Client: My target is a bacterial GYF domain-containing protein, possibly just one domain of it: MRFWVFDKRTKKILGPYSVERFKAMPGLLTLDTKVAPEGASRVHDWRKVKDVPVLKGLLDAVGTPENPEVVEPDEPTPPPKR

The starting nanobody is: QVQLQESGGGLVQPGGSLRLSCAASGSSFSDNPLGWYRQAPGKQRELVAAITADGIPNYADSVKGRFTISRDNAKNTVYLQMNSLKPEDTAVYYCTAISAYTLQKYWGQGTQVTVSS

The predicted pose of the binder on its target:
């Protein structure tokens, strides 16, 4: 299965990437990164990585490179979501 | 209303070539990824190729080396050059776009490609 990735910094959509390709790109994902399955058509099909077990597992296996509780206490405007 | 219109489908012999085009109207897609999916009878729709706004392509393994996706942002158009066509490439081909603003995906109506002697 492949996923589209929303890069919040650049506001660009990347992919679609396979799980294997994500393994080769450490640092691409954070727990809050928005992704959608390649066949997804609707806004609510976009999920945060933390809510997508196969992708969350990649971040857990790498040893928690992001600490979301330190970075996120006063998030300004979140990206569009439902 | 955003519309995607495919063209360039048809009947071709094995080993032949076709070039599909997809023109978008109602909005510019220069900042959006574009792509091609296909669906053969009795099969699920599958990704064929996708291209980012910056022109970085991705292909299904079954078409790598034979198909080339490209885009012309001035014409708001995406292309799929299909070479060395095989009977298993027979399908309806759909153009897609994803809005980077809304994250909504749009689909064309499809164009038939038939590879047969």
């Amino acid at each position: 299965m492949r996923f589209w990735v929303f890069d919040k910094r650049t506001k660009k959509i990347l992919g679609p990437y396979s799980v294997e390709r994500f393994k080769a790109m450490p640092g691409l994902l954070t727990l809050d990164t928005k992704v959608a399955p390649e066949g997804a058509s609707r806004v609510h099909d976009w999920r945060k990585v933390k809510d997508v077990p196969v992708l969350k597992g990649l971040l857990d296996a790498v040893g928690t490179p992001e600490n979301p509780e330190v970075v996120e206490p006063d998030e300004p405007t979140p990206p569009p979501k439902r | 209303q955003v519309q995607l219109q495919e063209s360039g489908g048809g009947l071709v012999q094995p080993g032949g070539s076709l070039r599909l085009s997809c023109a978008a109207s109602g909005s510019s897609f220069s900042d959006n990824p574009l792509g091609w999916y296909r669906q053969a009878p009795g099969k699920q729709r599958e990704l064929v190729a996708a291209i980012t706004a910056d022109g970085i392509p991705n292909y299904a393994d079954s078409v790598k080396g034979r198909f080339t996706i490209s885009r012309d942002n001035a014409k708001n158009t995406v292309y799929l050059q299909m070479n060395s066509l095989k009977p298993e490439d027979t399908a309806v081909y759909y153009c897609t776009a994803i809005s980077a603003y809304t994250l909504q995906k749009y689909w064309g109506q499809g164009t038939q490609v038939t590879v047969s002697s």

What is the site like?

Consultant: Numbering each chain sequentially, the target offers nonpolar side chains at W4, F6, I13, L14, P16, V43 and W46, charges including R2 and K12, and a loop from E38 to R42. Every structure and binding outcome here is computed rather than measured.

Client: Does the P33V/K105R mutant of the nanobody lose affinity for the target?

Consultant: No, it gains predicted affinity and becomes the running best. The starting design cannot be placed reliably on the target, but this one can. V33 in CDR1 rests against target W4 and I13, while R105 in CDR3 touches target S41 and hydrogen-bonds to the A40 backbone. Either edit could be responsible.

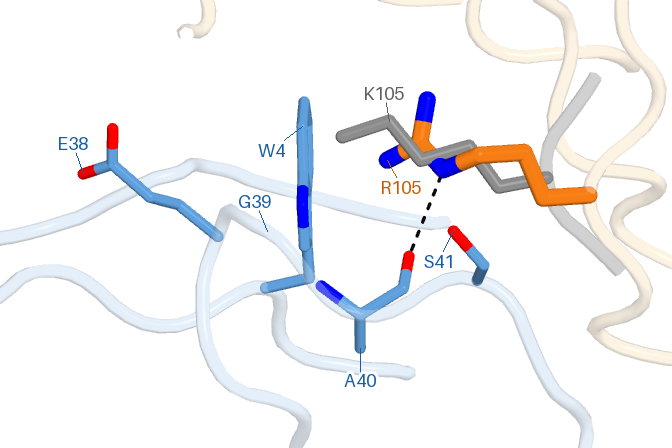
K105R near target W4, A40 and S41, with the old side chain gray, the new one orange and target residues blue. Each close-up shows one of several predicted models, with close polar atoms joined by dashes; the text follows the consensus of the predictions, so the two can differ.

Client: Is D54E tolerated without loss of affinity?

Consultant: No, predicted affinity is lost, so D54 stays. This CDR2 aspartate forms a salt bridge with target K12. Glutamate still touches K12 but loses the bridge, perhaps because its extra carbon misplaces the charge. Binder I98 also leaves target W4, and binder Q104 loses its hydrogen bond to the target S41 backbone.

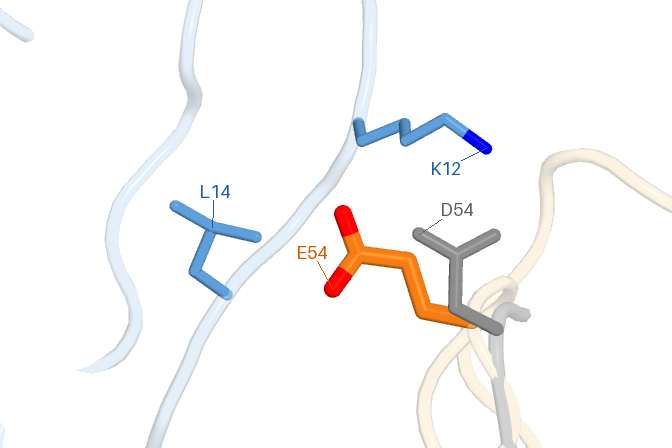
D54E beside target K12 and L14.

Client: Does N58L/Y59F/A100M/L103R weaken binding?

Consultant: Yes, predicted binding falls sharply, with no reliable pose left, and the edits are dropped. In CDR2, N58 hydrogen-bonds to the target G15 backbone, which a leucine side chain cannot do, and Y59 bonds to target R2 through its own backbone. In CDR3, A100 only grazes the target, while L103 lies against target F6, I13 and W46. A charge in that greasy patch is a plausible culprit, though it is not isolated.

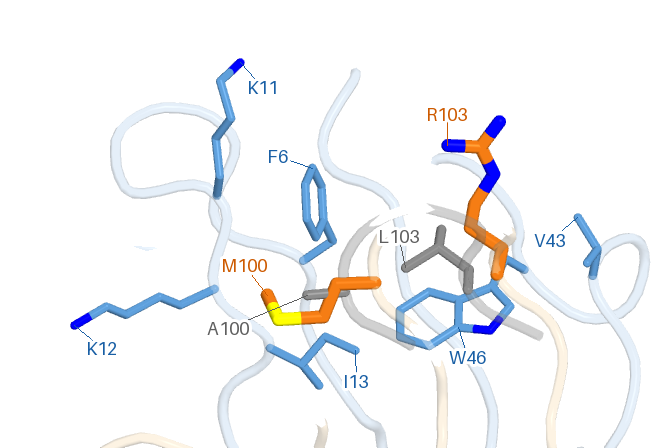
L103R and A100M overlaid on the earlier pose, near target F6, I13 and W46.

Client: Does the D54Q mutant lose affinity?

Consultant: Yes, the prediction is weaker, and D54 stays. Glutamine keeps contact with target K12 but, being neutral, forms no salt bridge. It seems to give up that attraction without adding anything in exchange.

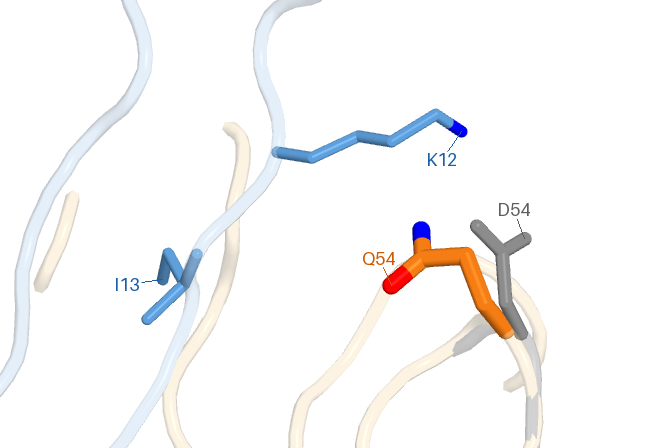
D54Q near target K12 and I13, with the old binder overlaid on the new pose.

Client: Is L103M tolerated without loss of affinity?

Consultant: No, modelled affinity drops, so leucine remains. Methionine keeps the contacts with target F6 and W46, including the backbone hydrogen bond to W46, but misses I13. Both residues are hydrophobic, so leucine's branched shape may simply fit better.

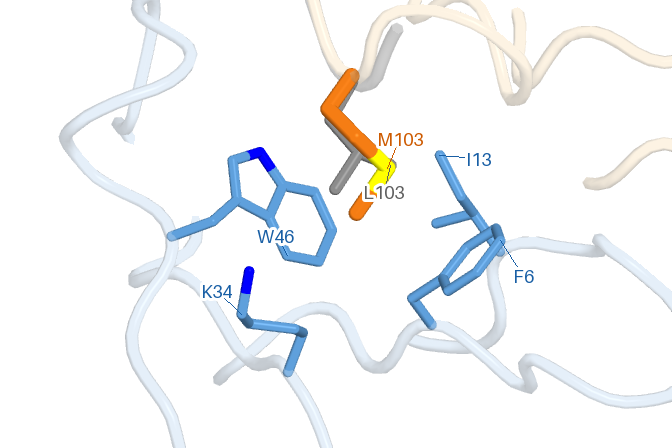
L103M among target F6, I13 and W46.

Client: Does I98R weaken binding?

Consultant: Yes, the predicted loss is large, and the edit is discarded. I98 in CDR3 sits on target W4 and I13, whereas the mutant has no dependable placement. A long, charged side chain is probably costly to bury against those nonpolar residues.

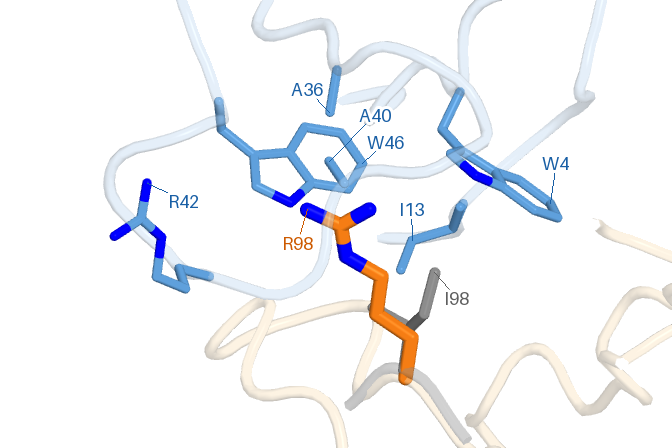
I98R overlaid on the earlier pose, near target W4, I13 and W46.

Client: Does the I98L mutant lose affinity?

Consultant: No, it gains computed affinity and becomes the running best. Leucine retains target W4 and I13 and also reaches W46. Moving the branch one carbon outward apparently lets a side chain of the same size touch both tryptophans.

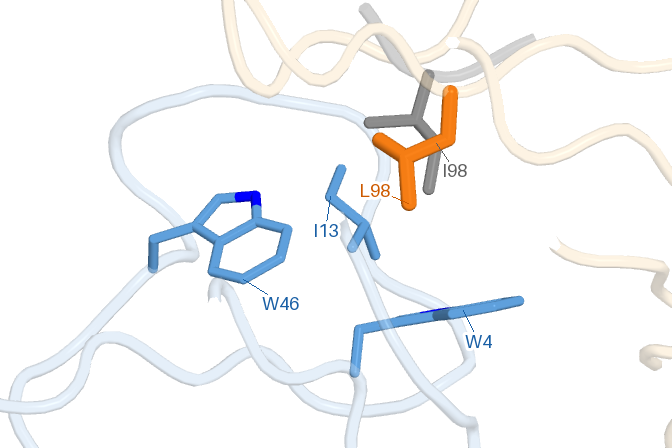
I98L with target W4, I13 and W46.

Client: Is R105M tolerated without loss of affinity?

Consultant: Yes, and predicted affinity even improves, so it is carried forward. Methionine gives up the hydrogen bond to target A40 but keeps the packing and backbone pairing with S41. Elsewhere, framework L47 meets target W4 and binder Q104 meets target V43, so the benefit may be indirect.

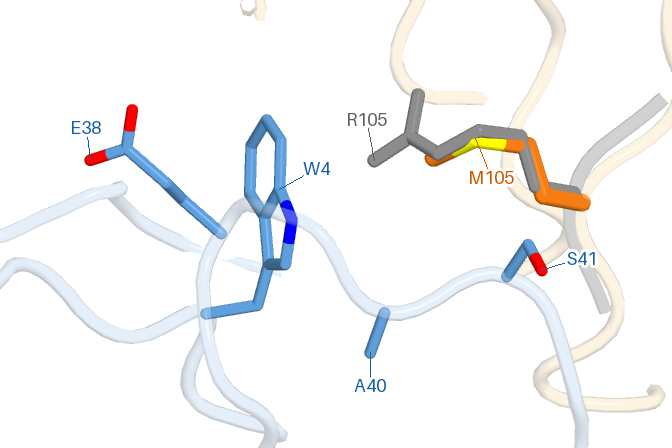
R105M beside target W4, A40 and S41.

Client: Does D31I/V33P/L98R/M105R weaken binding?

Consultant: Yes, severely in the prediction, and nothing is kept. No trustworthy pose emerges. D31 in CDR1 has no steady contact to lose, and arginine at 105 has been compatible with a pose. Suspicion falls on V33P and L98R, which both replace residues covering target W4 and I13, especially as arginine at 98 is already disruptive alone.

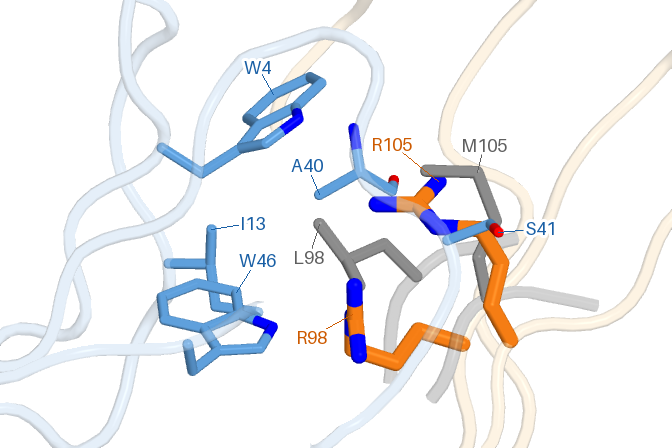
L98R and M105R overlaid on the earlier pose, near target W4, I13, S41 and W46.

Client: Does the L103V mutant lose affinity?

Consultant: Yes, much of its predicted affinity, so leucine stays. Valine touches target V43 and W46 but loses F6 and the backbone hydrogen bond to W46, and binder Q104 comes off V43. Valine may be too short to fill this space.

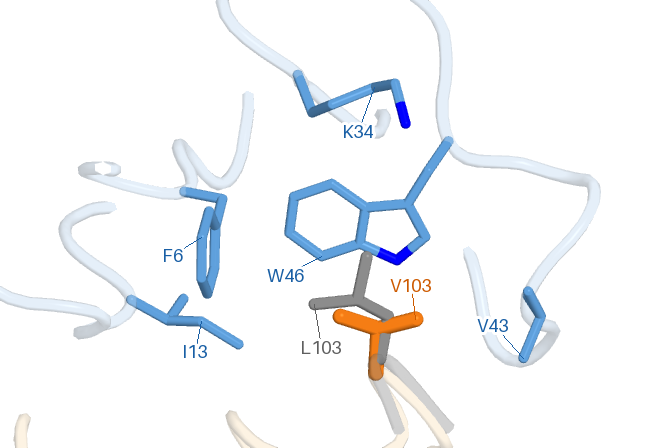
L103V among target F6, V43 and W46.

Client: Is T102S/L103V tolerated?

Consultant: No, computed affinity falls steeply, and both edits are dropped. Binder position 102 only brushes target V43 either way, and valine again loses F6 and the bond to W46. Target R2 gains a salt bridge with binder D61 but also sits near the like charge of binder K64. L103V alone seems enough to explain the loss.

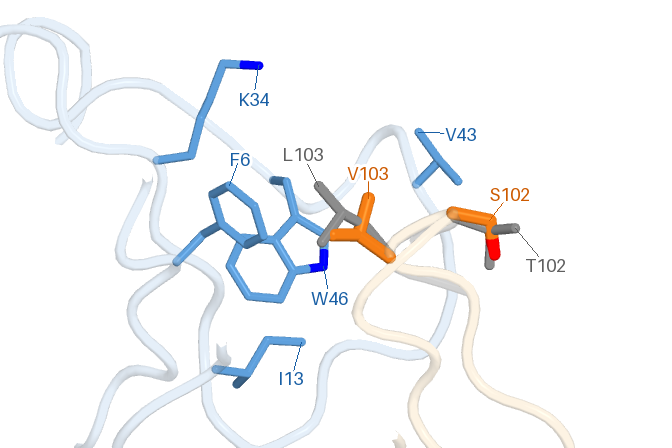
L103V and T102S near target F6, V43 and W46.

Client: Does D54F/A100P/Q104E/M105R weaken binding?

Consultant: No, it strengthens predicted binding and becomes the running best. F54 trades the salt bridge for broader packing against target T10, K12, L14 and D74, while binder D31 takes over the bridge to K12. P100 touches target I13, as alanine does. E104 hydrogen-bonds to the target backbone at V43 instead of S41 and adds contact with R42, and R105 regains the bond to target A40. Covering more surface while keeping K12 paired looks useful, but no single edit can take the credit.

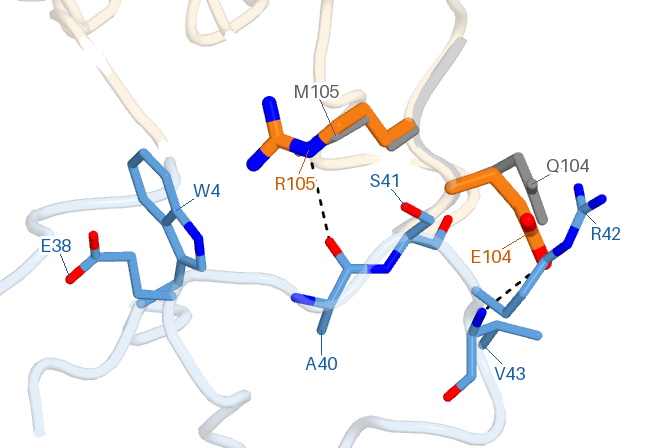
M105R and Q104E along target A40, S41, R42 and V43.

Client: Does the P100A/T102D mutant lose affinity?

Consultant: Yes, modelled affinity is lost, and neither edit is kept. Local contacts hardly change: position 100 still meets target I13, and 102 still skims V43. Farther away, binder D31, L47 and A50 lose packing on target K12, P16 and W4, respectively. Proline's rigidity may help position the binder, or the new charge may be unfavorable.

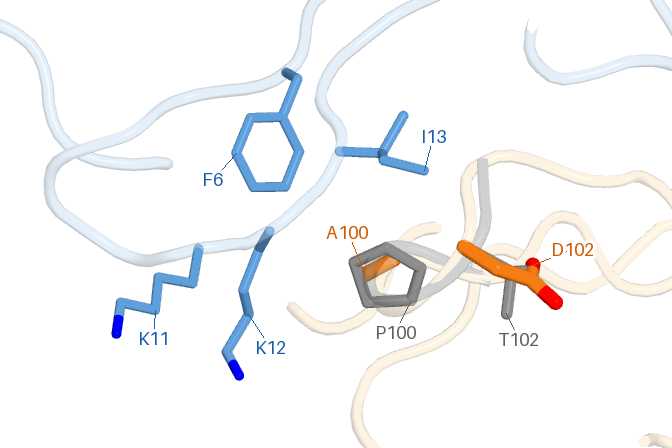
P100A and T102D with target F6, K11, K12 and I13.

Client: Is Y101E/R105M tolerated without loss of affinity?

Consultant: Yes, with predicted affinity about unchanged, so the running best stands. Binder position 101 has no lasting target contact with either side chain. M105 loses the bond to target A40 but preserves the backbone pairing with S41, suggesting that arginine's extra bond is dispensable.

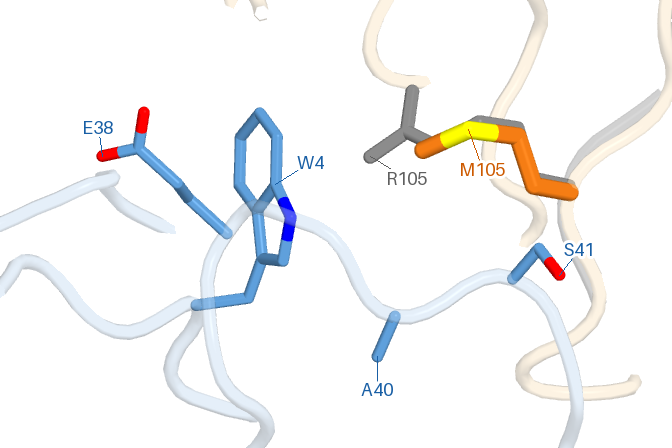
R105M near target E38, A40 and S41.

Client: Does D31N/L103S weaken binding?

Consultant: Yes, the expected loss is large, and both edits are rejected. N31 makes a hydrogen bond to target K12 in place of a salt bridge. S103 keeps its backbone bonds to target V43 and W46 but loses I13, and binder L98 leaves W46, although P100 picks up target F6. Small, polar serine probably covers this patch poorly, and the lost charge may contribute.

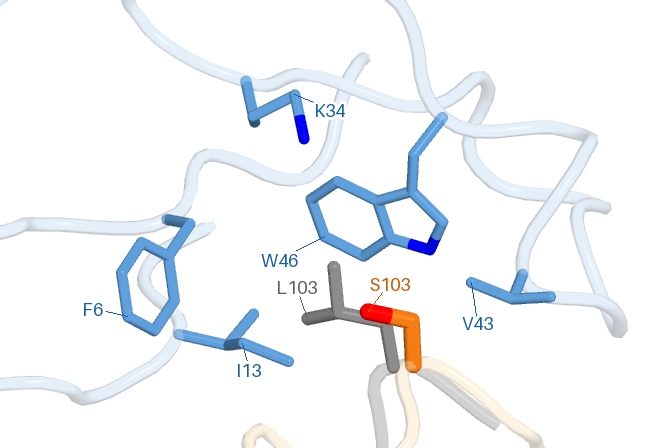
L103S among target F6, I13, V43 and W46.

Client: Does the L98Y mutant lose affinity?

Consultant: Yes, predicted affinity declines, so L98 remains. Tyrosine keeps target W4, I13 and W46 and even adds a hydrogen bond to W46, while binder P100 gains target K12. The contacts do not explain this loss.

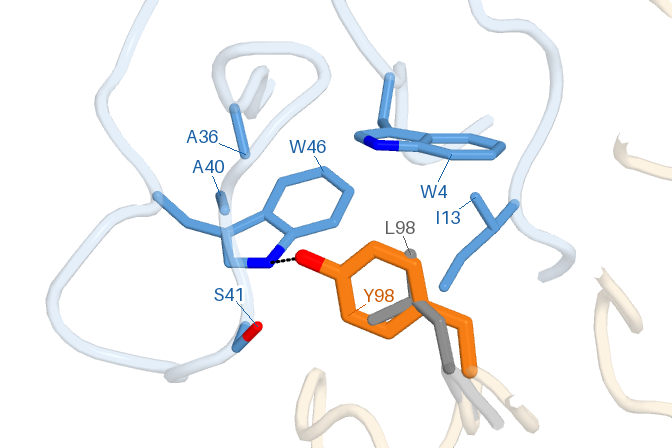
L98Y beside target W4, I13 and W46.

Client: Is A53T/F54M/N58T/L103H tolerated?

Consultant: No, computed affinity drops heavily, and the running best is unchanged. T53 and M54 only graze target K12, and phenylalanine's broad packing disappears, as does binder D31's salt bridge. T58 keeps target P16 but loses the bond to G15. H103 retains its backbone bonds but exchanges target I13 for F6. A looser CDR2 and a more polar residue at 103 could both matter.

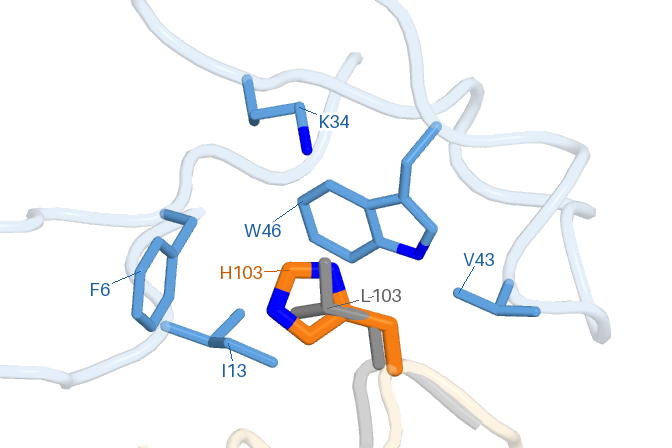
L103H with target F6, I13, V43 and W46.

Client: Does A50L/I56Y/N58R/L103M weaken binding?

Consultant: Yes, predicted binding is far weaker, and the edits are set aside. L50 adds target P16, and Y56 reaches target E75 and P76. However, R58 loses the bond to target G15 and brings a positive charge close to target R2, while M103 trades target I13 for F6. Binder D31 and L47 lose packing on target K12 and P16, and framework Y37 loses its bond to the target E38 backbone. Repulsion may compound the cost that L103M shows alone.

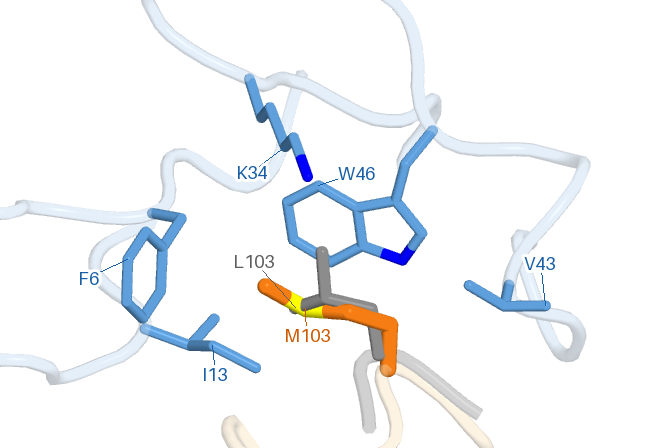
L103M near target F6, I13, V43 and W46.

Client: Which design is best overall?

Consultant: The one carrying P33V/D54F/I98L/A100P/Q104E/K105R. It is predicted to bind far better than the start, with a confidently modelled interface. Its sequence is: QVQLQESGGGLVQPGGSLRLSCAASGSSFSDNVLGWYRQAPGKQRELVAAITAFGIPNYADSVKGRFTISRDNAKNTVYLQMNSLKPEDTAVYYCTALSPYTLERYWGQGTQVTVSS

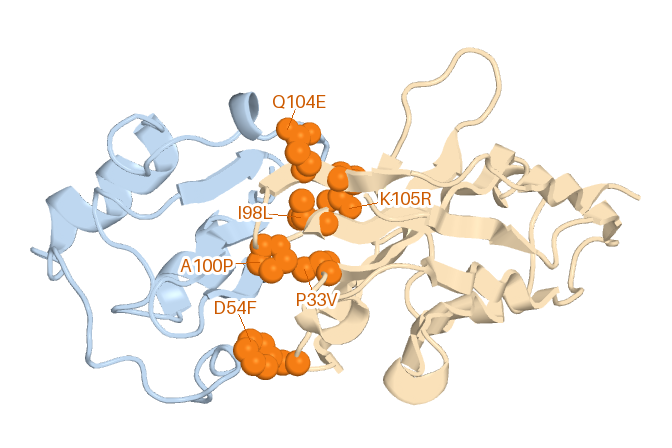
The whole final complex, with the target pale blue, the binder pale orange and side chains that differ from the start as orange spheres.

Client: What does this target want from a binder?

Consultant: The predictions favor well-fitted aliphatic side chains over target W4, I13 and W46. The clearest evidence is for leucine at binder positions 98 and 103: it beats isoleucine, tyrosine and arginine at 98, and methionine and valine at 103. Binder V33, L47, A50 and P100 complete that nonpolar cover, though their individual contributions are not isolated.

Around it, the favored design hydrogen-bonds to the target backbone through Y37, N58 and positions 103 to 105, with either arginine or methionine acceptable at 105. It also gives target K12 an aspartate partner, from position 54 or, alongside the broadly packing F54, from position 31.

The predictions argue against arginine at 98, glutamate or glutamine in place of D54, and replacing L103. Changing N58 also deserves caution, although those losses always come with an edit at 103. Extra contacts alone do not guarantee better predicted binding.